A tryptophan on a β-strand marked the site on this target, a YwqK family antitoxin from an unclassified Hymenobacter. Around it lay a sheet rich in aromatic and charged side chains, bordered by loops. The binder was a nanobody of 126 residues. All structures and binding effects described here were predicted by computer, and none was measured at the bench.

Target sequence: MLIGLAVIVAACTATPPTGRFDRLGQRQGRHRAYYDDARTQLLTRGRYRHGQPVGRWRYYALAGELQRQERYRRHGFSDVTYYYPSGQVARRGRARVIDEPSGAHFFWLGEWQHFSPAGTLDSVQRYELGKHLSTRYLTDKRKLPER

Starting nanobody: QVQLVESGGGLVQAGGSLRLSCAASGRTYSIYAMGWFRQAPGKEREIVGAINTFHGSTYYADSVRGRVTISRDYAQNTVYLQMNSLKPEDTAVYYCAAASNEPDIRLSDPSLYDYWGQGTQVTVSS

Structure prediction before any mutation:
């Protein structure tokens, strides 16, 4: 893995087939996954660089609507957005994937915004290492407050 | 609600191979990880291997590393565990598990998996 250097090895070296793997056998280039063997119902599209997900990743429900989007940043961080079937944002926040002795650990961190189907911000949750710390409600709540 | 059904267990001689299958049904679009755990009599349940369903990254326990491969068939919502070079100490009930907890996914931690299959027996004779 060529960490810190996004260089694709030229074809004149002993490289795997173009477009799918780099010379170290790690995933490279466009990635698509499907719900069906005939590849007619897209599940996932994104891109790899040297085995790492990069850029924007999109995840689709079986009916075809965008369900989830991730934007990858350095050091395993990503900005994550979930959508209602209408296309309105349902929730969004940040996540990270790190390697630990017990394996890869994916977790939410920081503030996560939750929206009504009509687009109103209903609550903000806070996370640390995937653990829910608090919820702040911003819409009309008649019942006992949780803060 | 997700249901998991394992198959492919059985009796095999040491040095042999076996392929386990786990078919998932129900609300599988919410599953963020699928994995295999095993439990021998009198022992604690332990991870064998798992896969992140979004990116395809895998984790394998040290005791089986190099001898097992986990893979997924998205079209059939099925996860496979290919086990090679089996040893008598691999004898156990093998469980398929799935995790739907979006905020916290660690592939090797059984407490983060909220759906479990009934198990399939693997017996490796010496």
């Amino acid at each position: 893995m060529l960490i810190g250097l996004a260089v694709i090895v030229a074809a004149c070296t002993a490289t795997p087939p173009t477009g799918r793997f780099d010379r170290l056998g790690q995933r490279q280039g466009r990635h698509r996954a499907y719900y069906d063997d005939a590849r007619t119902q897209l599940l996932t599209r994104g891109r790899y660089r040297h085995g790492q997900p990069v850029g924007r990743w999109r995840y689709y429900a079986l009916a075809g609507e965008l369900q989830r989007q991730e934007r990858y940043r350095r050091h395993g961080f990503s900005d994550v957005t979930y959508y209602y079937p209408s296309g309105q944002v349902a929730r969004r926040g940040r996540a990270r994937v790190i390697d630990e002795p017990s394996g890869a650990h994916f977790f939410w961190l920081g503030e996560w915004q939750h929206f009504s189907p009509a687009g109103t911000l209903d609550s903000v949750q806070r996370y640390e290492l995937g653990k829910h710390l608090s919820t702040r409600y911003l819409t009309d709540k008649r019942k006992l407050p949780e803060r | 609600q997700v249901q998991l059904v394992e198959s492919g267990g059985g009796l095999v001689q040491a040095g042999g191979s076996l392929r386990l299958s786990c078919a998932a049904s129900g609300r599988t679009y919410s599953i963020y990880a699928m994995g295999w755990f095993r439990q021998a009599p009198g022992k604690e349940r332990e991870i064998v291997g798992a896969i992140n369903t979004f990116h395809g990254s895998t984790y394998y326990a040290d005791s089986v590393r190099g001898r097992v491969t986990i893979s997924r068939d998205y079209a059939q919502n099925t996860v496979y565990l290919q086990m090679n070079s089996l040893k008598p100490e691999d004898t156990a009930v093998y469980y398929c598990a799935a995790a739907s907890n979006e905020p916290d996914i660690r592939l090797s931690d059984p407490s983060l998996y909220d759906y479990w299959g009934q198990g399939t027996q693997v017996t490796v004779s010496s």

Residues are numbered sequentially along each chain, not by an antibody scheme. In the starting model, the binder's CDR3 ran alongside the target strand from His105 to Trp108, pairing backbone to backbone. CDR2 reached the target's Arg68 and Tyr72, and a framework loop met its Tyr35 and Leu43. Each round altered the parent, meaning the best design up to that point, and was judged against it.

Round 1 combined D104Q and S108F in CDR3. The binder's Asp104 had hydrogen-bonded to the target's His105 and rested against Gly130, while its Ser108 bonded to the backbone of the target's Ser102. The modelled interface deteriorated sharply, and no reliable binding arrangement emerged. Both replacements were larger and may have crowded close contacts, but their effects could not be separated.

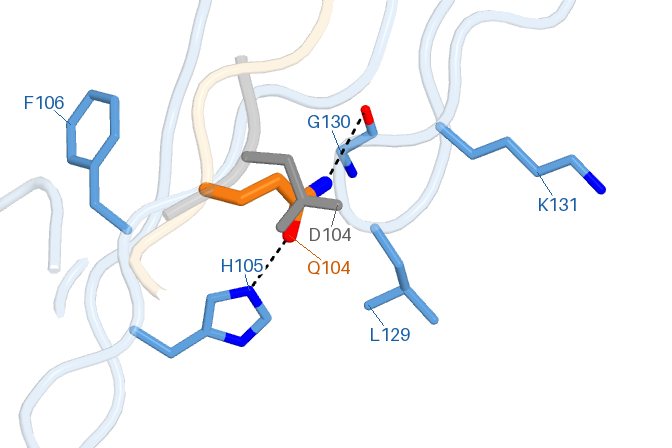
D104Q near target His105 and Gly130, with the old side chain in gray, the new one in orange and target residues in blue. These views use one predicted model apiece and draw its polar contacts as dashes; a bond that most other predictions lack is treated as absent in the text.

Round 2 tried F54I in CDR2, where the phenylalanine lay against the target's Arg68. Predicted binding was about the same, so the parent stayed. Isoleucine only grazed the target's Tyr59 and Arg68, the binder shifted, and its Glu102 lost a backbone hydrogen bond to the target's Trp108. The aromatic ring apparently contributed little that was essential.

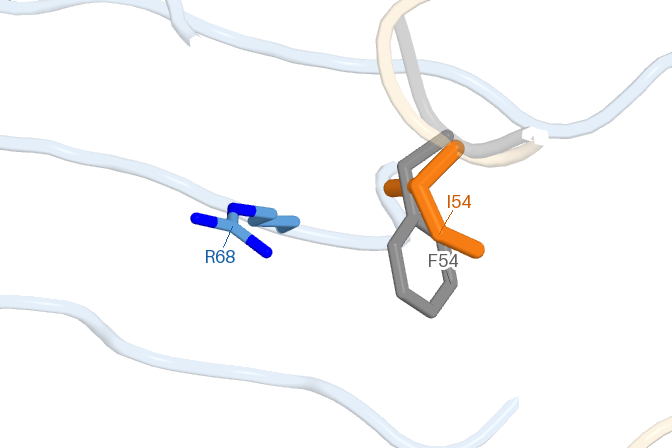
F54I beside target Arg68, with the old binder overlaid on the new pose.

In round 3, D104Y alone replaced the aspartate that touched the target's His105 and Gly130. The variant was predicted to bind far worse, and the model could not place it with confidence. A bulky ring probably did not fit where a short polar group had sat against a glycine.

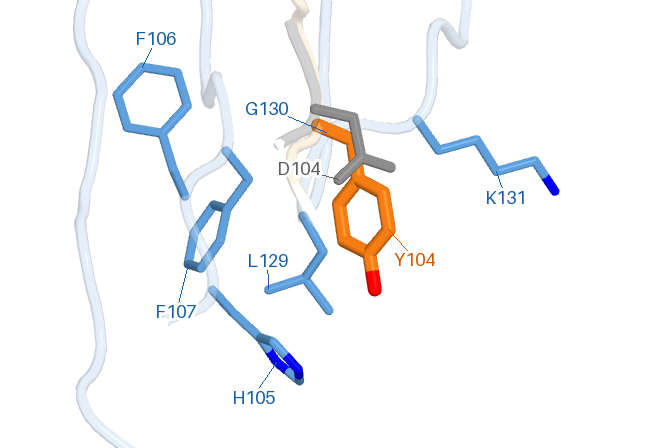
D104Y among target His105, Phe106, Leu129 and Gly130.

Round 4 paired Y59N in CDR2 with R106V in CDR3. The binder's Tyr59 had covered the target's Ser102 and Gly103. Its Arg106 formed a salt bridge with the target's Glu100, and both hydrogen-bonded to and lay against His105. Together the changes were predicted to weaken binding greatly, leaving no dependable pose. Losing the ring, the positive charge or both could have been responsible.

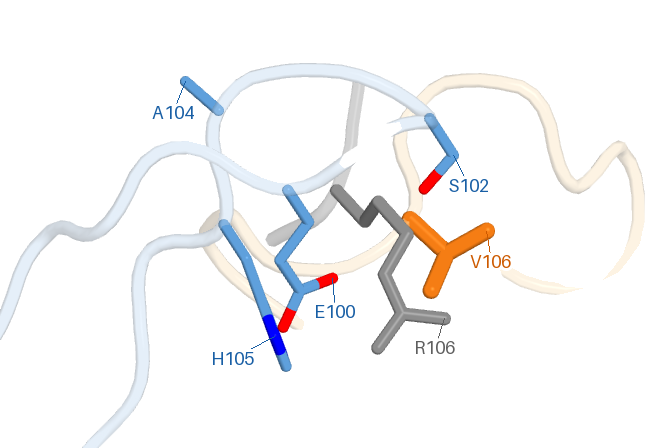
R106V near target Glu100 and His105, with the variant overlaid on the earlier pose.

Round 5 made the CDR3 change P103A. The proline had shared a main-chain hydrogen bond with the target's Trp108 and nestled against that residue and Tyr127. The modelled interface improved greatly, and this design became the parent. Alanine kept the same contacts, while the binder shifted and its His55 packed against the target's Trp57 instead of Tyr72. The local contacts did not explain the gain, though removing proline's rigid ring may have let the loop settle more comfortably along the strand.

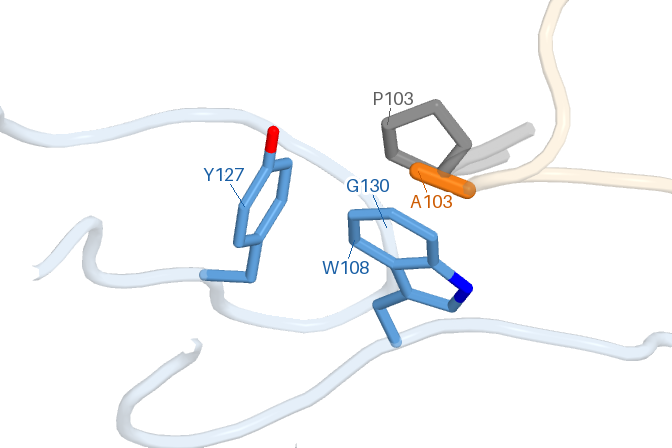
P103A beside target Trp108, Tyr127 and Gly130.

Round 6 brought R106H and L107R into CDR3. Arg106 had engaged the target's Glu100 and His105, whereas Leu107 only brushed Ala104. This design was predicted to bind much worse and had no trustworthy pose. Histidine, shorter and mostly neutral, would be unlikely to preserve the salt bridge, but the new arginine next door might also have disturbed the loop.

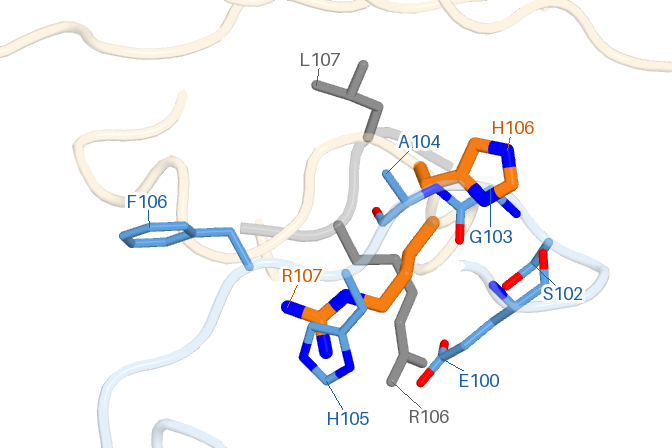
R106H and L107R near target Glu100, Ala104 and His105, with the variant overlaid on the earlier pose.

Round 7 tested S108M, at the CDR3 serine that bonded to the backbone of the target's Ser102. The change was predicted to weaken binding severely. Methionine hardly reached Ser102, and the binder moved. Among other rearrangements, its Tyr32 gained a hydrogen bond to the target's Arg91, while its His55 lost contact with Trp57 and a hydrogen bond to Glu70. The small hydroxyl side chain had probably helped to seat the binder in a way methionine could not.

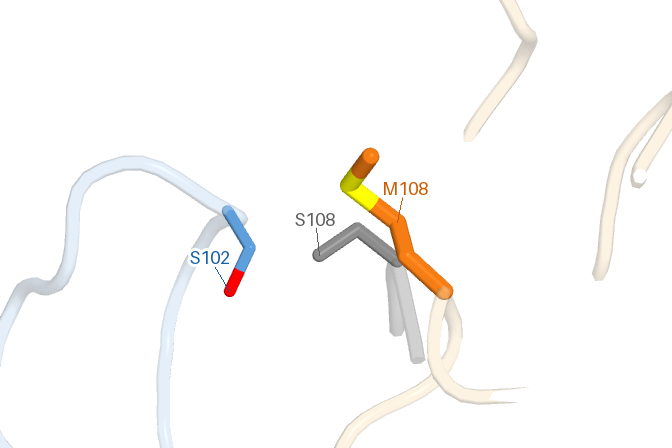
S108M next to target Ser102.

Round 8 introduced H55R in CDR2. In the parent, this histidine leaned on the target's Trp57, hydrogen-bonded to Tyr59, Glu70 and Tyr72, and made a backbone hydrogen bond to Tyr48. The variant was predicted to bind better and was carried forward. Arginine retained the contacts with Trp57, Tyr59 and Tyr72, switched the backbone bond to His31, and formed a salt bridge with Glu70. A full positive charge likely suited this glutamate surrounded by aromatic residues.

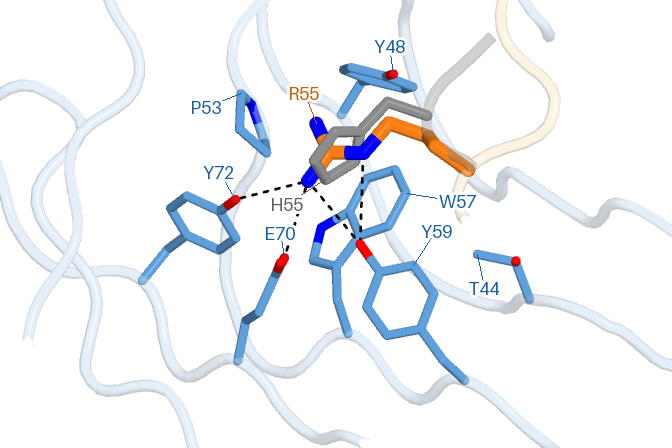
H55R among target Trp57, Tyr59, Glu70 and Tyr72.

In round 9, I105N altered the CDR3 residue that paired with the main chain of the target's Phe106 and also packed against it. The modelled interface deteriorated greatly. Asparagine preserved the backbone bond but lost the packing, which suggested that strand pairing needed the support of a hydrophobic side chain here.

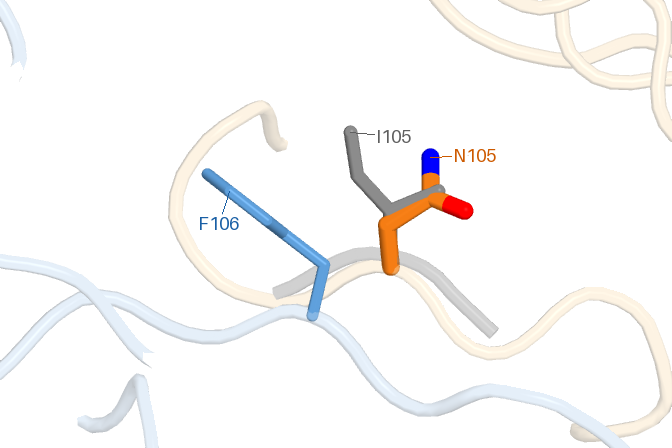
I105N opposite target Phe106.

Round 10 made E102M in CDR3. The glutamate had formed a salt bridge with the target's Arg91, hydrogen-bonded to Tyr82 and lain against Trp108. The result was predicted to bind worse. Methionine touched the target's Arg68 and made a backbone hydrogen bond to Trp108, and contact with the target's Leu43 passed from the binder's Tyr74 to its Phe54. These new contacts presumably could not repay the lost charge pair and the bond to Tyr82.

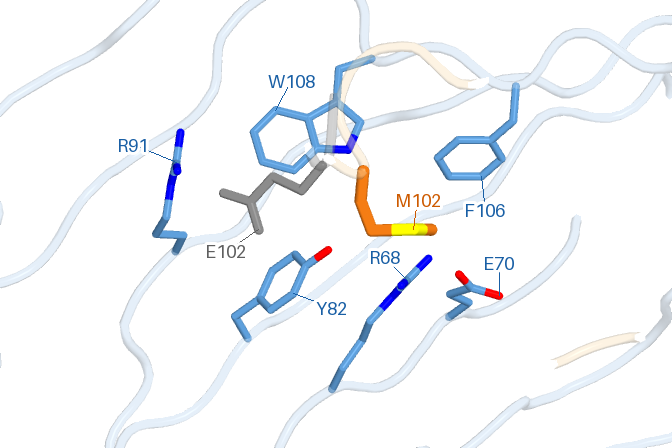
E102M among target Arg68, Tyr82, Arg91 and Trp108.

Round 11 tried R106K, again at the arginine held by the target's Glu100 and His105. The modelled interface was essentially as good as before, and the parent was retained. With a shift in pose, lysine kept the salt bridge and the packing on His105, but hydrogen-bonded to and touched Ser102. A long, positively charged side chain seemed to matter more than arginine's particular head group.

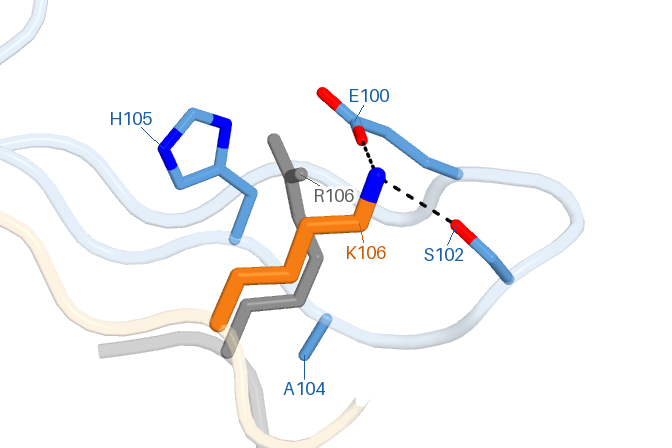
R106K near target Glu100, Ser102 and His105.

Round 12 examined F54W. By then the binder's Phe54 rested on the target's Tyr59 and made a backbone hydrogen bond to Thr44. The change was predicted to leave binding about level and was not adopted. Tryptophan kept those contacts and also reached Gln67 and Arg68. As with isoleucine earlier, the position appeared tolerant of hydrophobic shape, and extra contact brought no clear benefit.

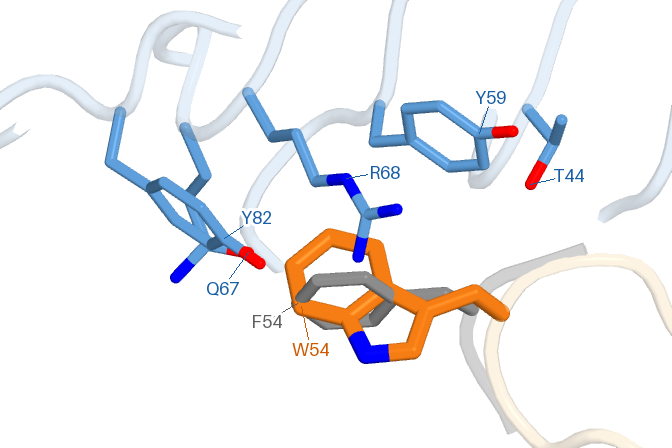
F54W near target Thr44, Tyr59, Gln67 and Arg68.

Round 13 joined R55L with R106W. The binder's Arg55 had been paired with the target's Glu70 amid the aromatic residues, and its Arg106 with Glu100 beside His105. The modelled interface deteriorated heavily. Leucine scarcely touched the target's Tyr59, while tryptophan lay against Glu100 and His105 and hydrogen-bonded to Ser102 and the Gly103 backbone. The pose moved, and the binder's Phe54 lost its bond to Thr44. The vanished salt bridges were a plausible cause, although neither change was tested alone.

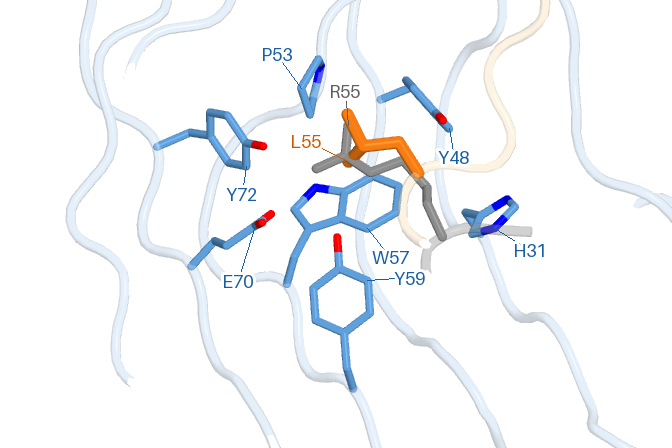
R55L near target Trp57, Tyr59, Glu70 and Tyr72.

Round 14 combined Y32A in CDR1 with S108Y in CDR3. Tyr32 had only skimmed the target's Arg91, and Ser108 still bonded to the Ser102 backbone. The pair was predicted to weaken binding. Alanine made no lasting contact, while the new tyrosine covered the target's Ser102 and Gly103 and hydrogen-bonded to Glu100. In the shifted pose, the binder's Tyr59 traded its packing on that loop for a hydrogen bond to the Ser102 backbone, and Arg106 lost its salt bridge. The added ring may have displaced useful neighbors, though Y32A could also have contributed.

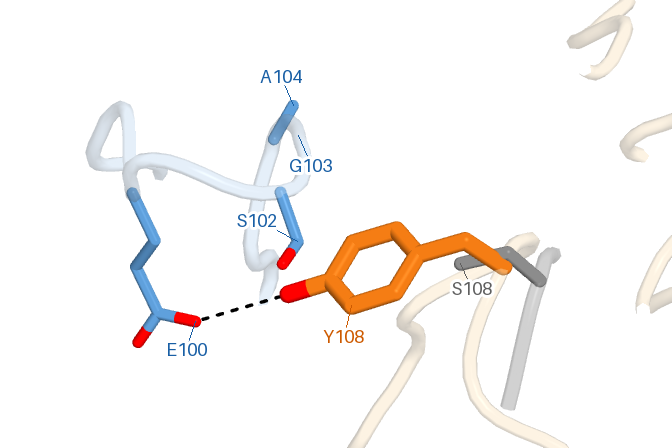
S108Y against target Glu100, Ser102 and Gly103.

Round 15 paired Y32E with D104N. The binder's Tyr32 had sat loosely by the target's Arg91, and its Asp104 against His105 and Gly130. These changes were predicted to strengthen binding, and both were kept. Glu32 formed a salt bridge with the target's Arg68, and Asn104 reproduced the aspartate's contacts. The binder's Glu102 now packed against Tyr82 instead of hydrogen-bonding to it. The new charge pair offered a likely explanation, but removing the charge at position 104 while keeping its size might also have helped.

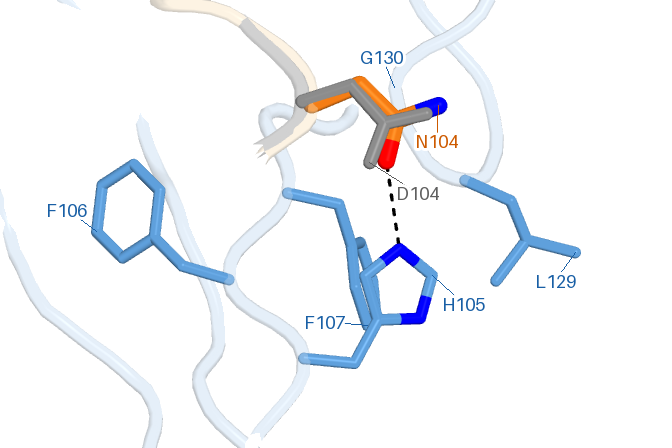
D104N beside target His105 and Gly130.

The best design overall carried Y32E, H55R, P103A and D104N. It was predicted to bind far better than the starting nanobody, with a confidently modelled interface.

Final nanobody: QVQLVESGGGLVQAGGSLRLSCAASGRTYSIEAMGWFRQAPGKEREIVGAINTFRGSTYYADSVRGRVTISRDYAQNTVYLQMNSLKPEDTAVYYCAAASNEANIRLSDPSLYDYWGQGTQVTVSS

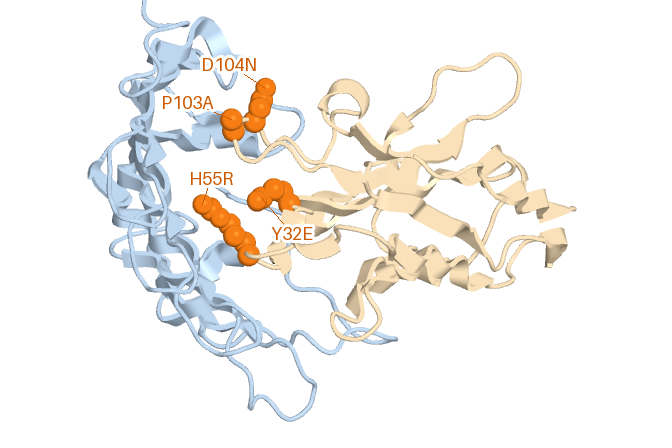
The final complex, with the target in pale blue, the binder in pale orange and the changed side chains as orange spheres.

The predictions favored a binder whose CDR3 paired with the target strand at Phe106 and Trp108, using alanine rather than proline at binder position 103 and a hydrophobic residue such as isoleucine at 105. Around that core they favored complementary charges: glutamate at 102 for the target's Arg91, arginine at 55 for Glu70, and arginine or lysine at 106 for Glu100. Glutamate at 32, facing Arg68, belonged to the best design but was never tested alone.

Small polar side chains were preferred at binder positions 104 and 108, with aspartate or asparagine beside the target's His105 and serine against the Ser102 backbone. Position 54 accepted several hydrophobic residues without a clear predicted gain. The changes to avoid, on these predictions, were adding bulk at 104 or 108, making 105 polar, and giving up salt bridges for uncharged side chains.